The nanobody in this study covers a largely helical surface of a DUF2384 domain-containing protein from Acaryochloridaceae. Hydrophobic side chains and small serines lie among charged residues there, and a short loop runs alongside the helices. All structures and binding outcomes described here are computed predictions, not measurements.

Target sequence: MLNLPDSFDRFLTPEECAQIDQTLLPARDRFSIRIAVYSWRYLQEVSQGLGIGIAELQPQQIEDWLRQDSSLQANELADESFMDLFGRLLISSLVPLHKIAQQDSVEIEALTLPQIISWFENQVKATL

Starting nanobody: QVQLVESGGGVVQTGDSLMLSCTVSGHTFSINVVGWFRQTPRKQREFVAAILYEIGYPIYGNSVKGRFTVSRDNAKNMVYLRMNSLKPEDTAVYFCAVSVNSQFVLFEAGDFDYWGQGTQVTVSS

Predicted structure:
Amino acid sequence: MLNLPDSFDRFLTPEECAQIDQTLLPARDRFSIRIAVYSWRYLQEVSQGLGIGIAELQPQQIEDWLRQDSSLQANELADESFMDLFGRLLISSLVPLHKIAQQDSVEIEALTLPQIISWFENQVKATL
Amino acid sequence: QVQLVESGGGVVQTGDSLMLSCTVSGHTFSINVVGWFRQTPRKQREFVAAILYEIGYPIYGNSVKGRFTVSRDNAKNMVYLRMNSLKPEDTAVYFCAVSVNSQFVLFEAGDFDYWGQGTQVTVSS
């Protein structure tokens, strides 16, 4: 698992971090929840900016958005390698986000933090 | 037993096109991602392309973006890699792989659970 730069924390509130930490899940699984929530919110920004639903975003649209994101350009660690990796994380997050949305019969944009946490908790129990 | 079988490799010339196929059989669980990797002697496997299996969402490595296309046919349990504008540096053994356990895939070889035996692609000058 990668260490996320400080810029990834901008979409998690202290209350949300506390909810994730209260799960008592292993650190790896809590990290996965953080990635999913951050990605979910970043993709909502892309979706709102382009007027396109998250499920209909194409990879090139996400990548183009990342390249033009001035807040990431200000990050000292935001070189080409970081941007490629962050793009991969965003795209990979569509797998769990899609599954959670289908399970609850809602659009990805309508998910809640408890739904995301609960899904990851259930995945851990299923592997035990 | 999960089995992955690649086909379609061969010898072609620079600028040619080639299509590889991957048949996925014997699985009893959901596939998250199907990926294509390639390897030359004494090098690590390089990510080429992948598809988020249920969504049909393609991802490409930087060296092949714009030249290669990945697609799927769920009815046949097939994934395809269409390779256009081939270059000598595309010469490699191409592997199909699936991820079933990881919910996050960073498109590294370690993220994939089952692998095919590979098919050779050779691009002549």
């Amino acid at each position: 698992m990668l260490n996320l730069p400080d810029s990834f924390d901008r979409f998690l509130t202290p209350e949300e971090c506390a909810q994730i930490d209260q799960t008592l899940l292993p650190a790896r699984d809590r990290f996965s929840i953080r990635i999913a929530v951050y990605s979910w919110r970043y993709l909502q920004e892309v979706s709102q900016g382009l007027g396109i639903g998250i499920a209909e975003l194409q990879p090139q649209q996400i990548e183009d958005w990342l390249r033009q994101d001035s807040s990431l350009q200000a990050n000292e660690l935001a070189d080409e390698s970081f941007m490629d990796l962050f793009g991969r994380l965003l795209i990979s997050s569509l797998v769990p986000l899609h599954k959670i949305a289908q399970q609850d019969s809602v659009e990805i944009e309508a998910l809640t933090l408890p739904q995301i946490i609960s899904w990851f908790e259930n995945q851990v129990k299923a592997t035990l | 037993q999960v089995q992955l079988v690649e086909s379609g490799g061969g010898v072609v010339q620079t600028g040619d096109s080639l299509m590889l196929s991957c048949t996925v059989s014997g699985h009893t669980f959901s596939i998250n991602v199907v990926g294509w990797f390639r390897q030359t002697p004494r090098k690590q496997r390089e990510f080429v392309a992948a598809i988020l299996y249920e969504i049909g969402y393609p991802i490409y490595g930087n060296s092949v973006k714009g030249r290669f296309t990945v697609s799927r046919d769920n009815a046949k349990n097939m994934v395809y890699l269409r390779m256009n504008s081939l270059k000598p540096e595309d010469t490699a053994v191409y592997f199909c792989a699936v991820s079933v356990n990881s919910q996050f895939v960073l498109f590294e070889a370690g993220d994939f659970d089952y692998w095919g035996q590979g098919t050779q692609v050779t691009v002549s000058s």

Numbering runs sequentially along each chain, without an antibody scheme. Each variant is built on and compared with the template, the best design so far. Mutated residues always belong to the binder, and the partners they touch belong to the target.

## Variant 1: positions 104 and 106

Two mutations enter CDR3: asparagine in place of Phe104 and isoleucine in place of Leu106. Phe104 sits among the target's Ser32, Ile35, Ala36, Ser92, Ser93, Pro96 and Phe120, while Leu106 touches Leu85 and Leu89 and forms a backbone hydrogen bond with Arg88. Predicted affinity falls. The binder shifts, and neither new residue keeps a steady contact. A small amide probably substitutes poorly for the ring, though either mutation could contribute.

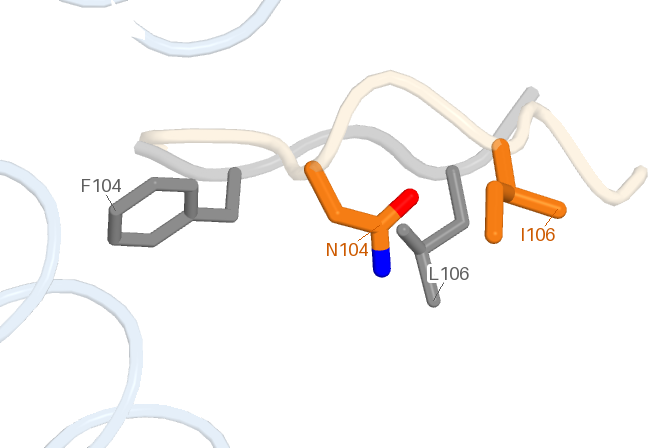
Asparagine at 104 and isoleucine at 106 (orange) appear with the old side chains (gray) laid onto the new pose, while target residues, blue in other close-ups, are too distant to draw. These views use one predicted model apiece and draw its polar contacts as dashes; the text counts only contacts that most of the models share.

## Variant 2: positions 52 and 107

This variant has proline in place of Leu52, which touches Val95 from CDR2, and tyrosine in place of Phe107, which rests on Arg88 from CDR3. It is predicted to bind worse. Pro52 still reaches Val95, but Tyr107 moves to Ser92, and the binder's Tyr57 loses Ile91 and Leu94. Proline's constrained backbone may distort CDR2.

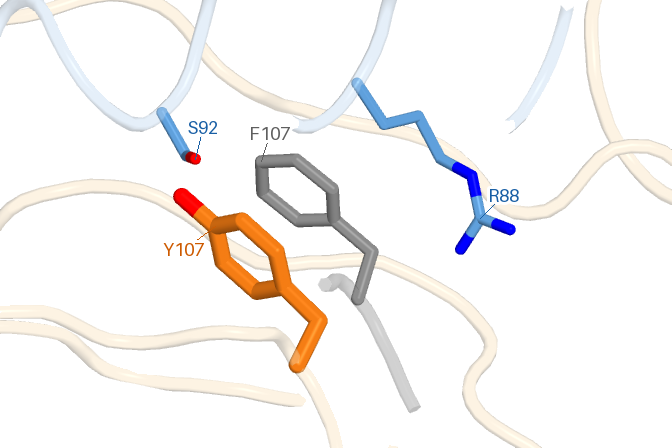
Tyrosine in place of Phe107, with the target's Arg88 and Ser92.

## Variant 3: position 52

The only mutation is phenylalanine in place of Leu52, the partner of Val95. It is predicted to be deleterious. No reliable pose emerges, so crowding by the larger ring is only a conjecture.

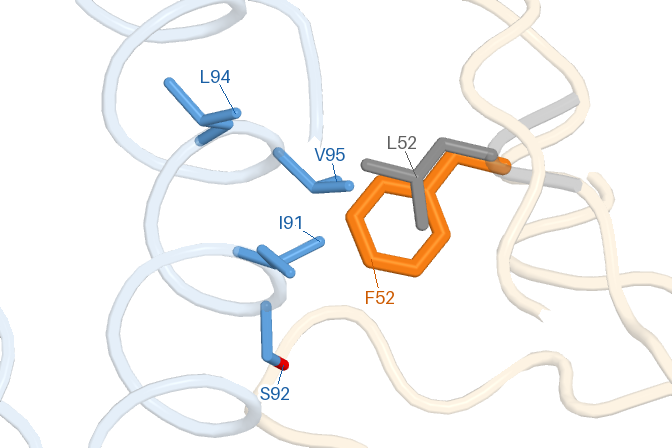
Phenylalanine in place of Leu52, with the target's Ile91, Ser92, Leu94 and Val95.

## Variant 4: positions 55 and 104

Two side chains shrink, with alanine in place of Ile55, which touches His98 from CDR2, and valine in place of Phe104, which occupies the pocket between Ile35 and Phe120. The modelled interaction gets weaker. Ala55 has no steady partner. Val104 forms backbone hydrogen bonds with Arg28 and Ser32 but misses Ala36, Ser92, Pro96 and Phe120. Lost hydrophobic burial at either position is a likely cost.

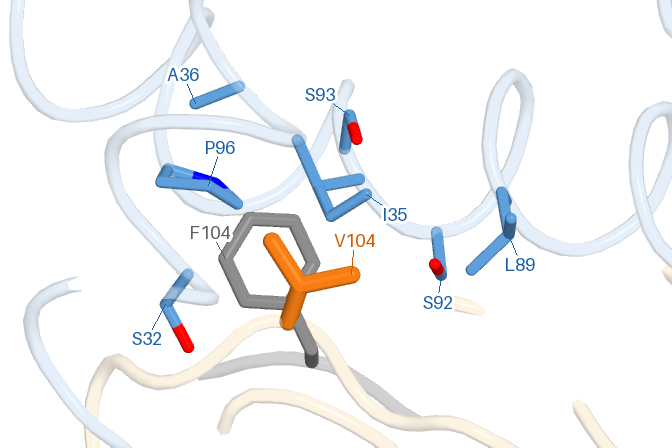
Valine in place of Phe104, with target residues including Ser32, Ile35, Ser93 and Pro96.

## Variant 5: positions 104 and 106

Here the binder has leucine in place of the pocket-filling Phe104 and arginine in place of Leu106, the partner of Leu85 and Leu89. Predicted affinity falls sharply. The pose is too uncertain to interpret, but a positive charge beside two target leucines and Arg88 is plausibly unfavorable, as is losing the ring.

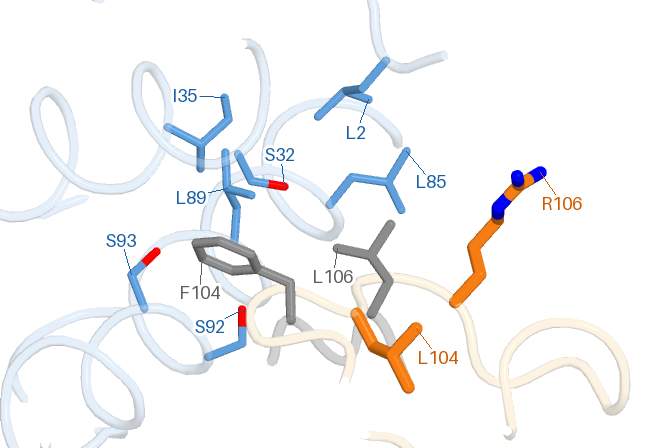
Leucine at 104 and arginine at 106, with target residues including Ile35, Leu85 and Leu89.

## Variant 6: positions 57 and 107

Phenylalanine in place of Tyr57 accompanies tyrosine in place of Phe107, the partner of Arg88. In CDR2, Tyr57 hydrogen-bonds to the backbone of the target's Leu57 and also touches Gln58, Pro59, Ile91 and Leu94. The pair is predicted to destabilize the complex. Phe57 lacks the hydrogen bond, Tyr107 again moves to Ser92, and the binder's Leu106 loses Leu85 and its bond with Arg88. Tyr107, shared with variant 2, may be unsettling CDR3.

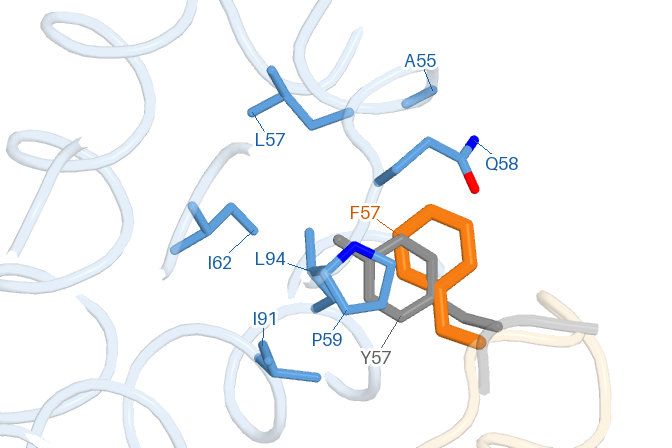
Phenylalanine in place of Tyr57, with target residues including Leu57, Pro59 and Leu94.

## Variant 7: position 55

This variant carries histidine in place of Ile55, which lies against His98. The mutation is predicted to be deleterious. His55 keeps that contact, but the binder's Phe104 loses Ala36, and its Leu106 loses Leu85 and the Arg88 bond. A polar ring may suit this spot less than an aliphatic chain, although the local contacts do not explain the changes in CDR3.

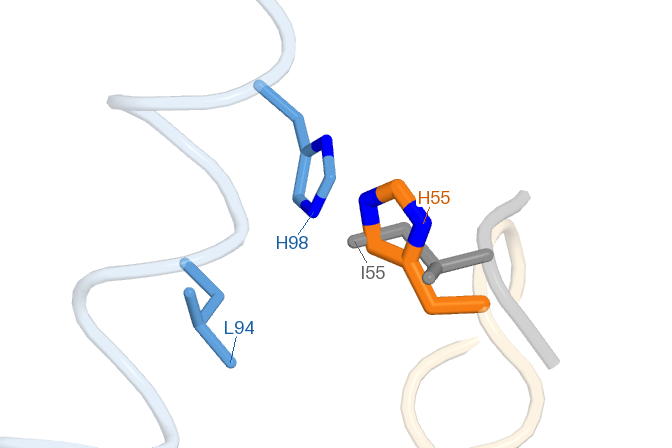
Histidine in place of Ile55, with the target's Leu94 and His98.

## Variant 8: positions 57 and 103

Phenylalanine in place of Tyr57 removes the hydroxyl that bonds to the target's loop, and leucine in place of Gln103 alters a CDR3 contact with Trp119. Predicted affinity rises, and both mutations enter the template. Leu103 touches Pro96 as well as Trp119, while Phe57 lies against Gln58, Pro59, Ile62, Ile91 and Leu94. Better hydrophobic packing is the likely reason. The contrast with variant 6 suggests a role for Leu103, but neither mutation is tested alone.

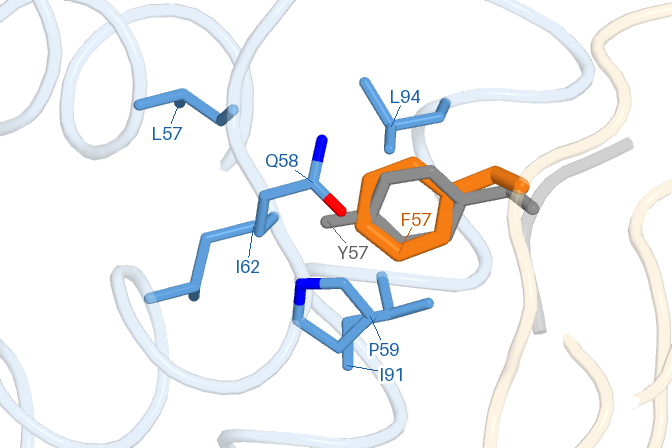
Phenylalanine in place of Tyr57, with target residues including Pro59, Ile62, Ile91 and Leu94.

## Variant 9: positions 57 and 102

Two charges arrive: lysine in place of Phe57, which spans the target's loop and the nearby Ile91 and Leu94, and aspartate in place of Ser102, a CDR3 residue without a steady partner. The variant is predicted to bind better and becomes the template. Lys57 keeps Pro59 and hydrogen-bonds to the backbone of the target's Ala55 and Leu57. Exposed carbonyls suit an ammonium group, which may offset the lost packing. Asp102 has no steady contact, and its share is unknown.

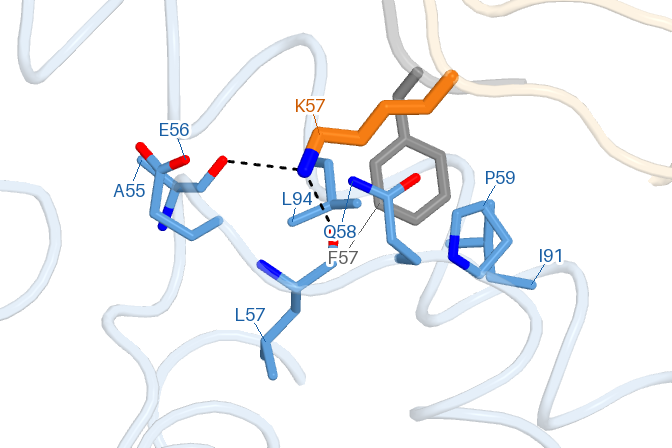
Lysine in place of Phe57, with target residues including Ala55, Leu57 and Pro59.

## Variant 10: positions 57 and 108

Isoleucine in place of Lys57, the donor to the target's backbone, comes with glycine in place of Glu108, which has no steady contact in this template's CDR3. The modelled interaction weakens. Ile57 retains only Pro59, and Gly108 has no stable partner. The missing hydrogen bonds are a likely cause, though glycine may also loosen the loop.

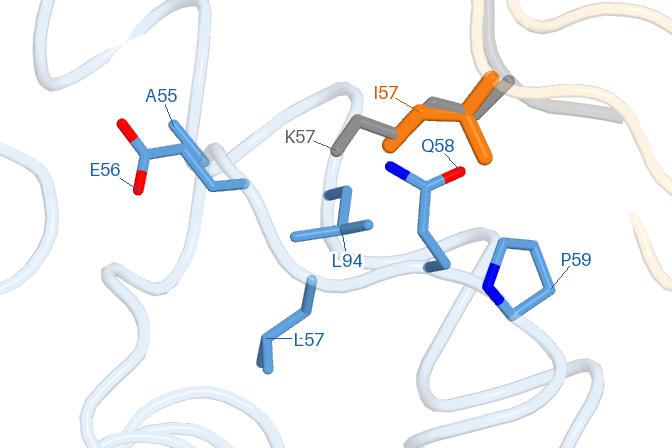
Isoleucine in place of Lys57, with target residues including Ala55, Leu57 and Pro59.

## Variant 11: positions 107 and 108

The mutations are proline in place of Phe107, which rests on Arg88, and methionine in place of Glu108, which has no steady partner. Together they are predicted to destabilize the complex. Pro107 still meets Arg88 and Met108 finds no lasting contact, while the binder's Leu103 loses Trp119 and its Phe104 loses Ala36. Proline may be reshaping CDR3.

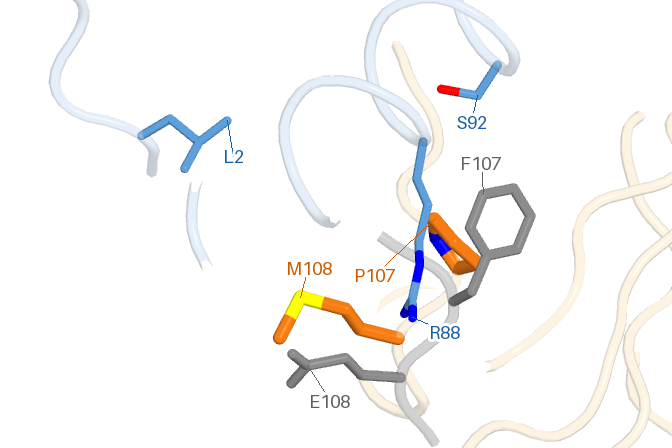
Proline at 107 and methionine at 108, with the target's Leu2, Arg88 and Ser92.

## Variant 12: positions 52 and 103

This variant has glutamine in place of Leu52, now touching Ile91, Leu94 and Val95, and methionine in place of Leu103, which touches Pro96 and Trp119. Predicted affinity drops. Gln52 keeps Val95 and bonds to the backbone of Ile91, but Met103 leaves its patch and only grazes Asp29 and Ser32. The new hydrogen bond apparently cannot repay the lost hydrophobic packing.

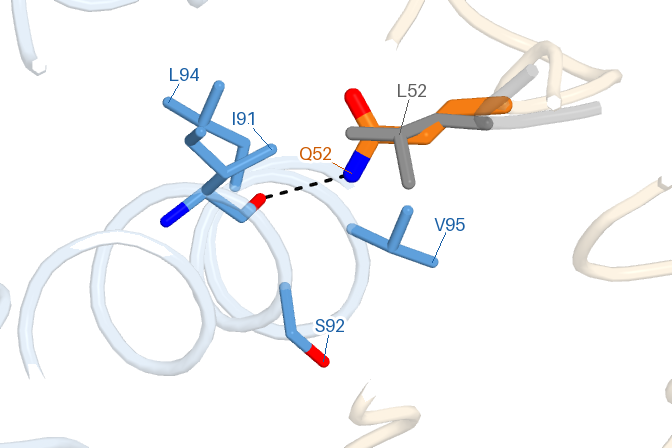
Glutamine in place of Leu52, with the target's Ile91, Ser92, Leu94 and Val95.

## Variant 13: position 104

Tyrosine in place of Phe104 adds a hydroxyl to the ring that touches Ser32, Ile35, Ala36, Ser93, Pro96 and Phe120. The mutation is predicted to be neutral, and the template keeps phenylalanine. Tyr104 preserves this packing and hydrogen-bonds to the backbone of Ser32 and Ala36. Those bonds may just cover the cost of stripping water from the hydroxyl.

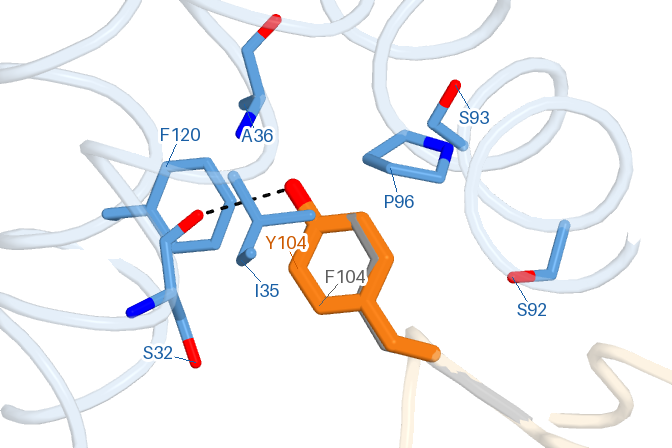
Tyrosine in place of Phe104, with target residues including Ser32, Ala36, Pro96 and Phe120.

## Variant 14: position 55

The single mutation is leucine in place of Ile55, which now touches Leu94 and His98. It is predicted to be beneficial and joins the template. Leu55 has the same partners, and the binder's Leu52 loses Ile91, so the contacts do not explain the gain. Branching farther from the backbone may allow a more comfortable fit.

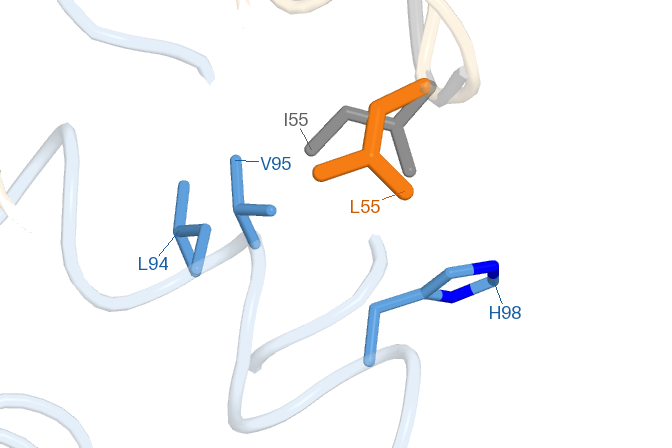
Leucine in place of Ile55, with the target's Leu94, Val95 and His98.

## Variant 15: positions 57 and 107

Arginine in place of Lys57, which bonds to the backbone of the target's Ala55 and Leu57, is paired with leucine in place of Phe107, the partner of Arg88. The variant is predicted to bind far worse. Arg57 keeps both bonds and Leu107 still touches Arg88, but the binder's Leu106 loses Leu85 and its Arg88 bond. An aromatic face may suit the target's guanidinium group better than leucine does, though the contacts hardly account for so large a fall.

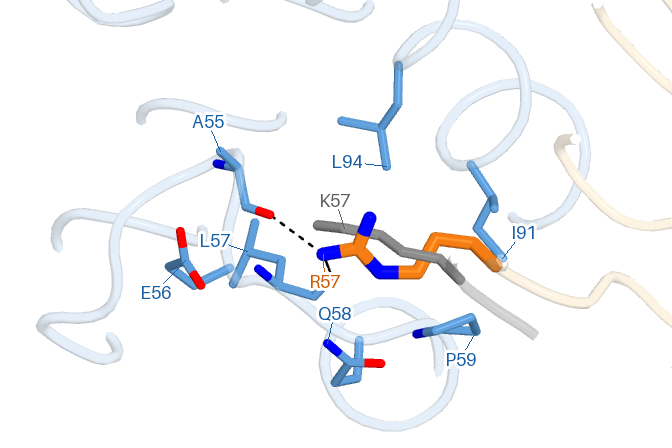
Arginine in place of Lys57, with target residues including Ala55, Leu57, Gln58 and Pro59.

## Variant 16: positions 105 and 107

Tyrosine in place of Val105, which forms a backbone hydrogen bond with Ser92, comes with glycine in place of Phe107, which covers Arg88. The modelled interaction gets weaker. Tyr105 keeps the bond without gaining partners, and Gly107 hardly reaches Arg88. Losing the ring at 107 is a plausible cause, although the added bulk at 105 may also matter.

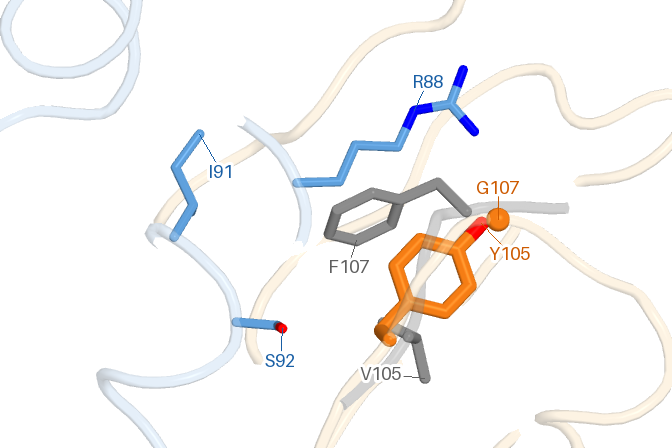
Tyrosine at 105 and glycine at 107, with the target's Arg88, Ile91 and Ser92.

## What the target asks of a binder

The best design is variant 14, which carries Leu55, Lys57, Asp102 and Leu103. It is predicted to bind far better than the starting nanobody, and its interface is modelled with confidence.

Final nanobody: QVQLVESGGGVVQTGDSLMLSCTVSGHTFSINVVGWFRQTPRKQREFVAAILYELGKPIYGNSVKGRFTVSRDNAKNMVYLRMNSLKPEDTAVYFCAVSVNDLFVLFEAGDFDYWGQGTQVTVSS

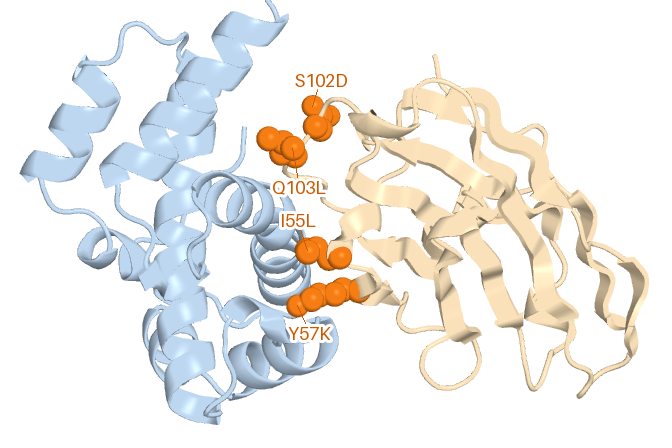
The final complex, with the target in pale blue, the binder in pale orange and the side chains that differ from the start as orange spheres.

In CDR3, the predictions favor phenylalanine or tyrosine at 104 for the pocket between the target's Ile35, Pro96 and Phe120. They favor leucine at 103 against Pro96 and Trp119, leucine at 106 against Leu85 and Leu89, and phenylalanine at 107 against Arg88. Backbone hydrogen bonds from binder positions 105 and 106 reach Ser92 and Arg88, and the latter disappears in several variants predicted to bind worse.

In CDR2, they favor leucines at 52 and 55 over the target's Leu94, Val95 and His98, and lysine at 57 for the backbone of its Ala55 and Leu57. The binder's Asn32, Lys65 and Glu108 make polar contacts with Lys99, Glu63 and Arg88 respectively, though the last is not present in every template.

The predictions argue against phenylalanine at 52 and histidine at 55, each tested alone. Evidence from paired mutations, which is less direct, also argues against smaller nonaromatic residues at 104, a positive charge at 106 and the replacements tried for Phe107.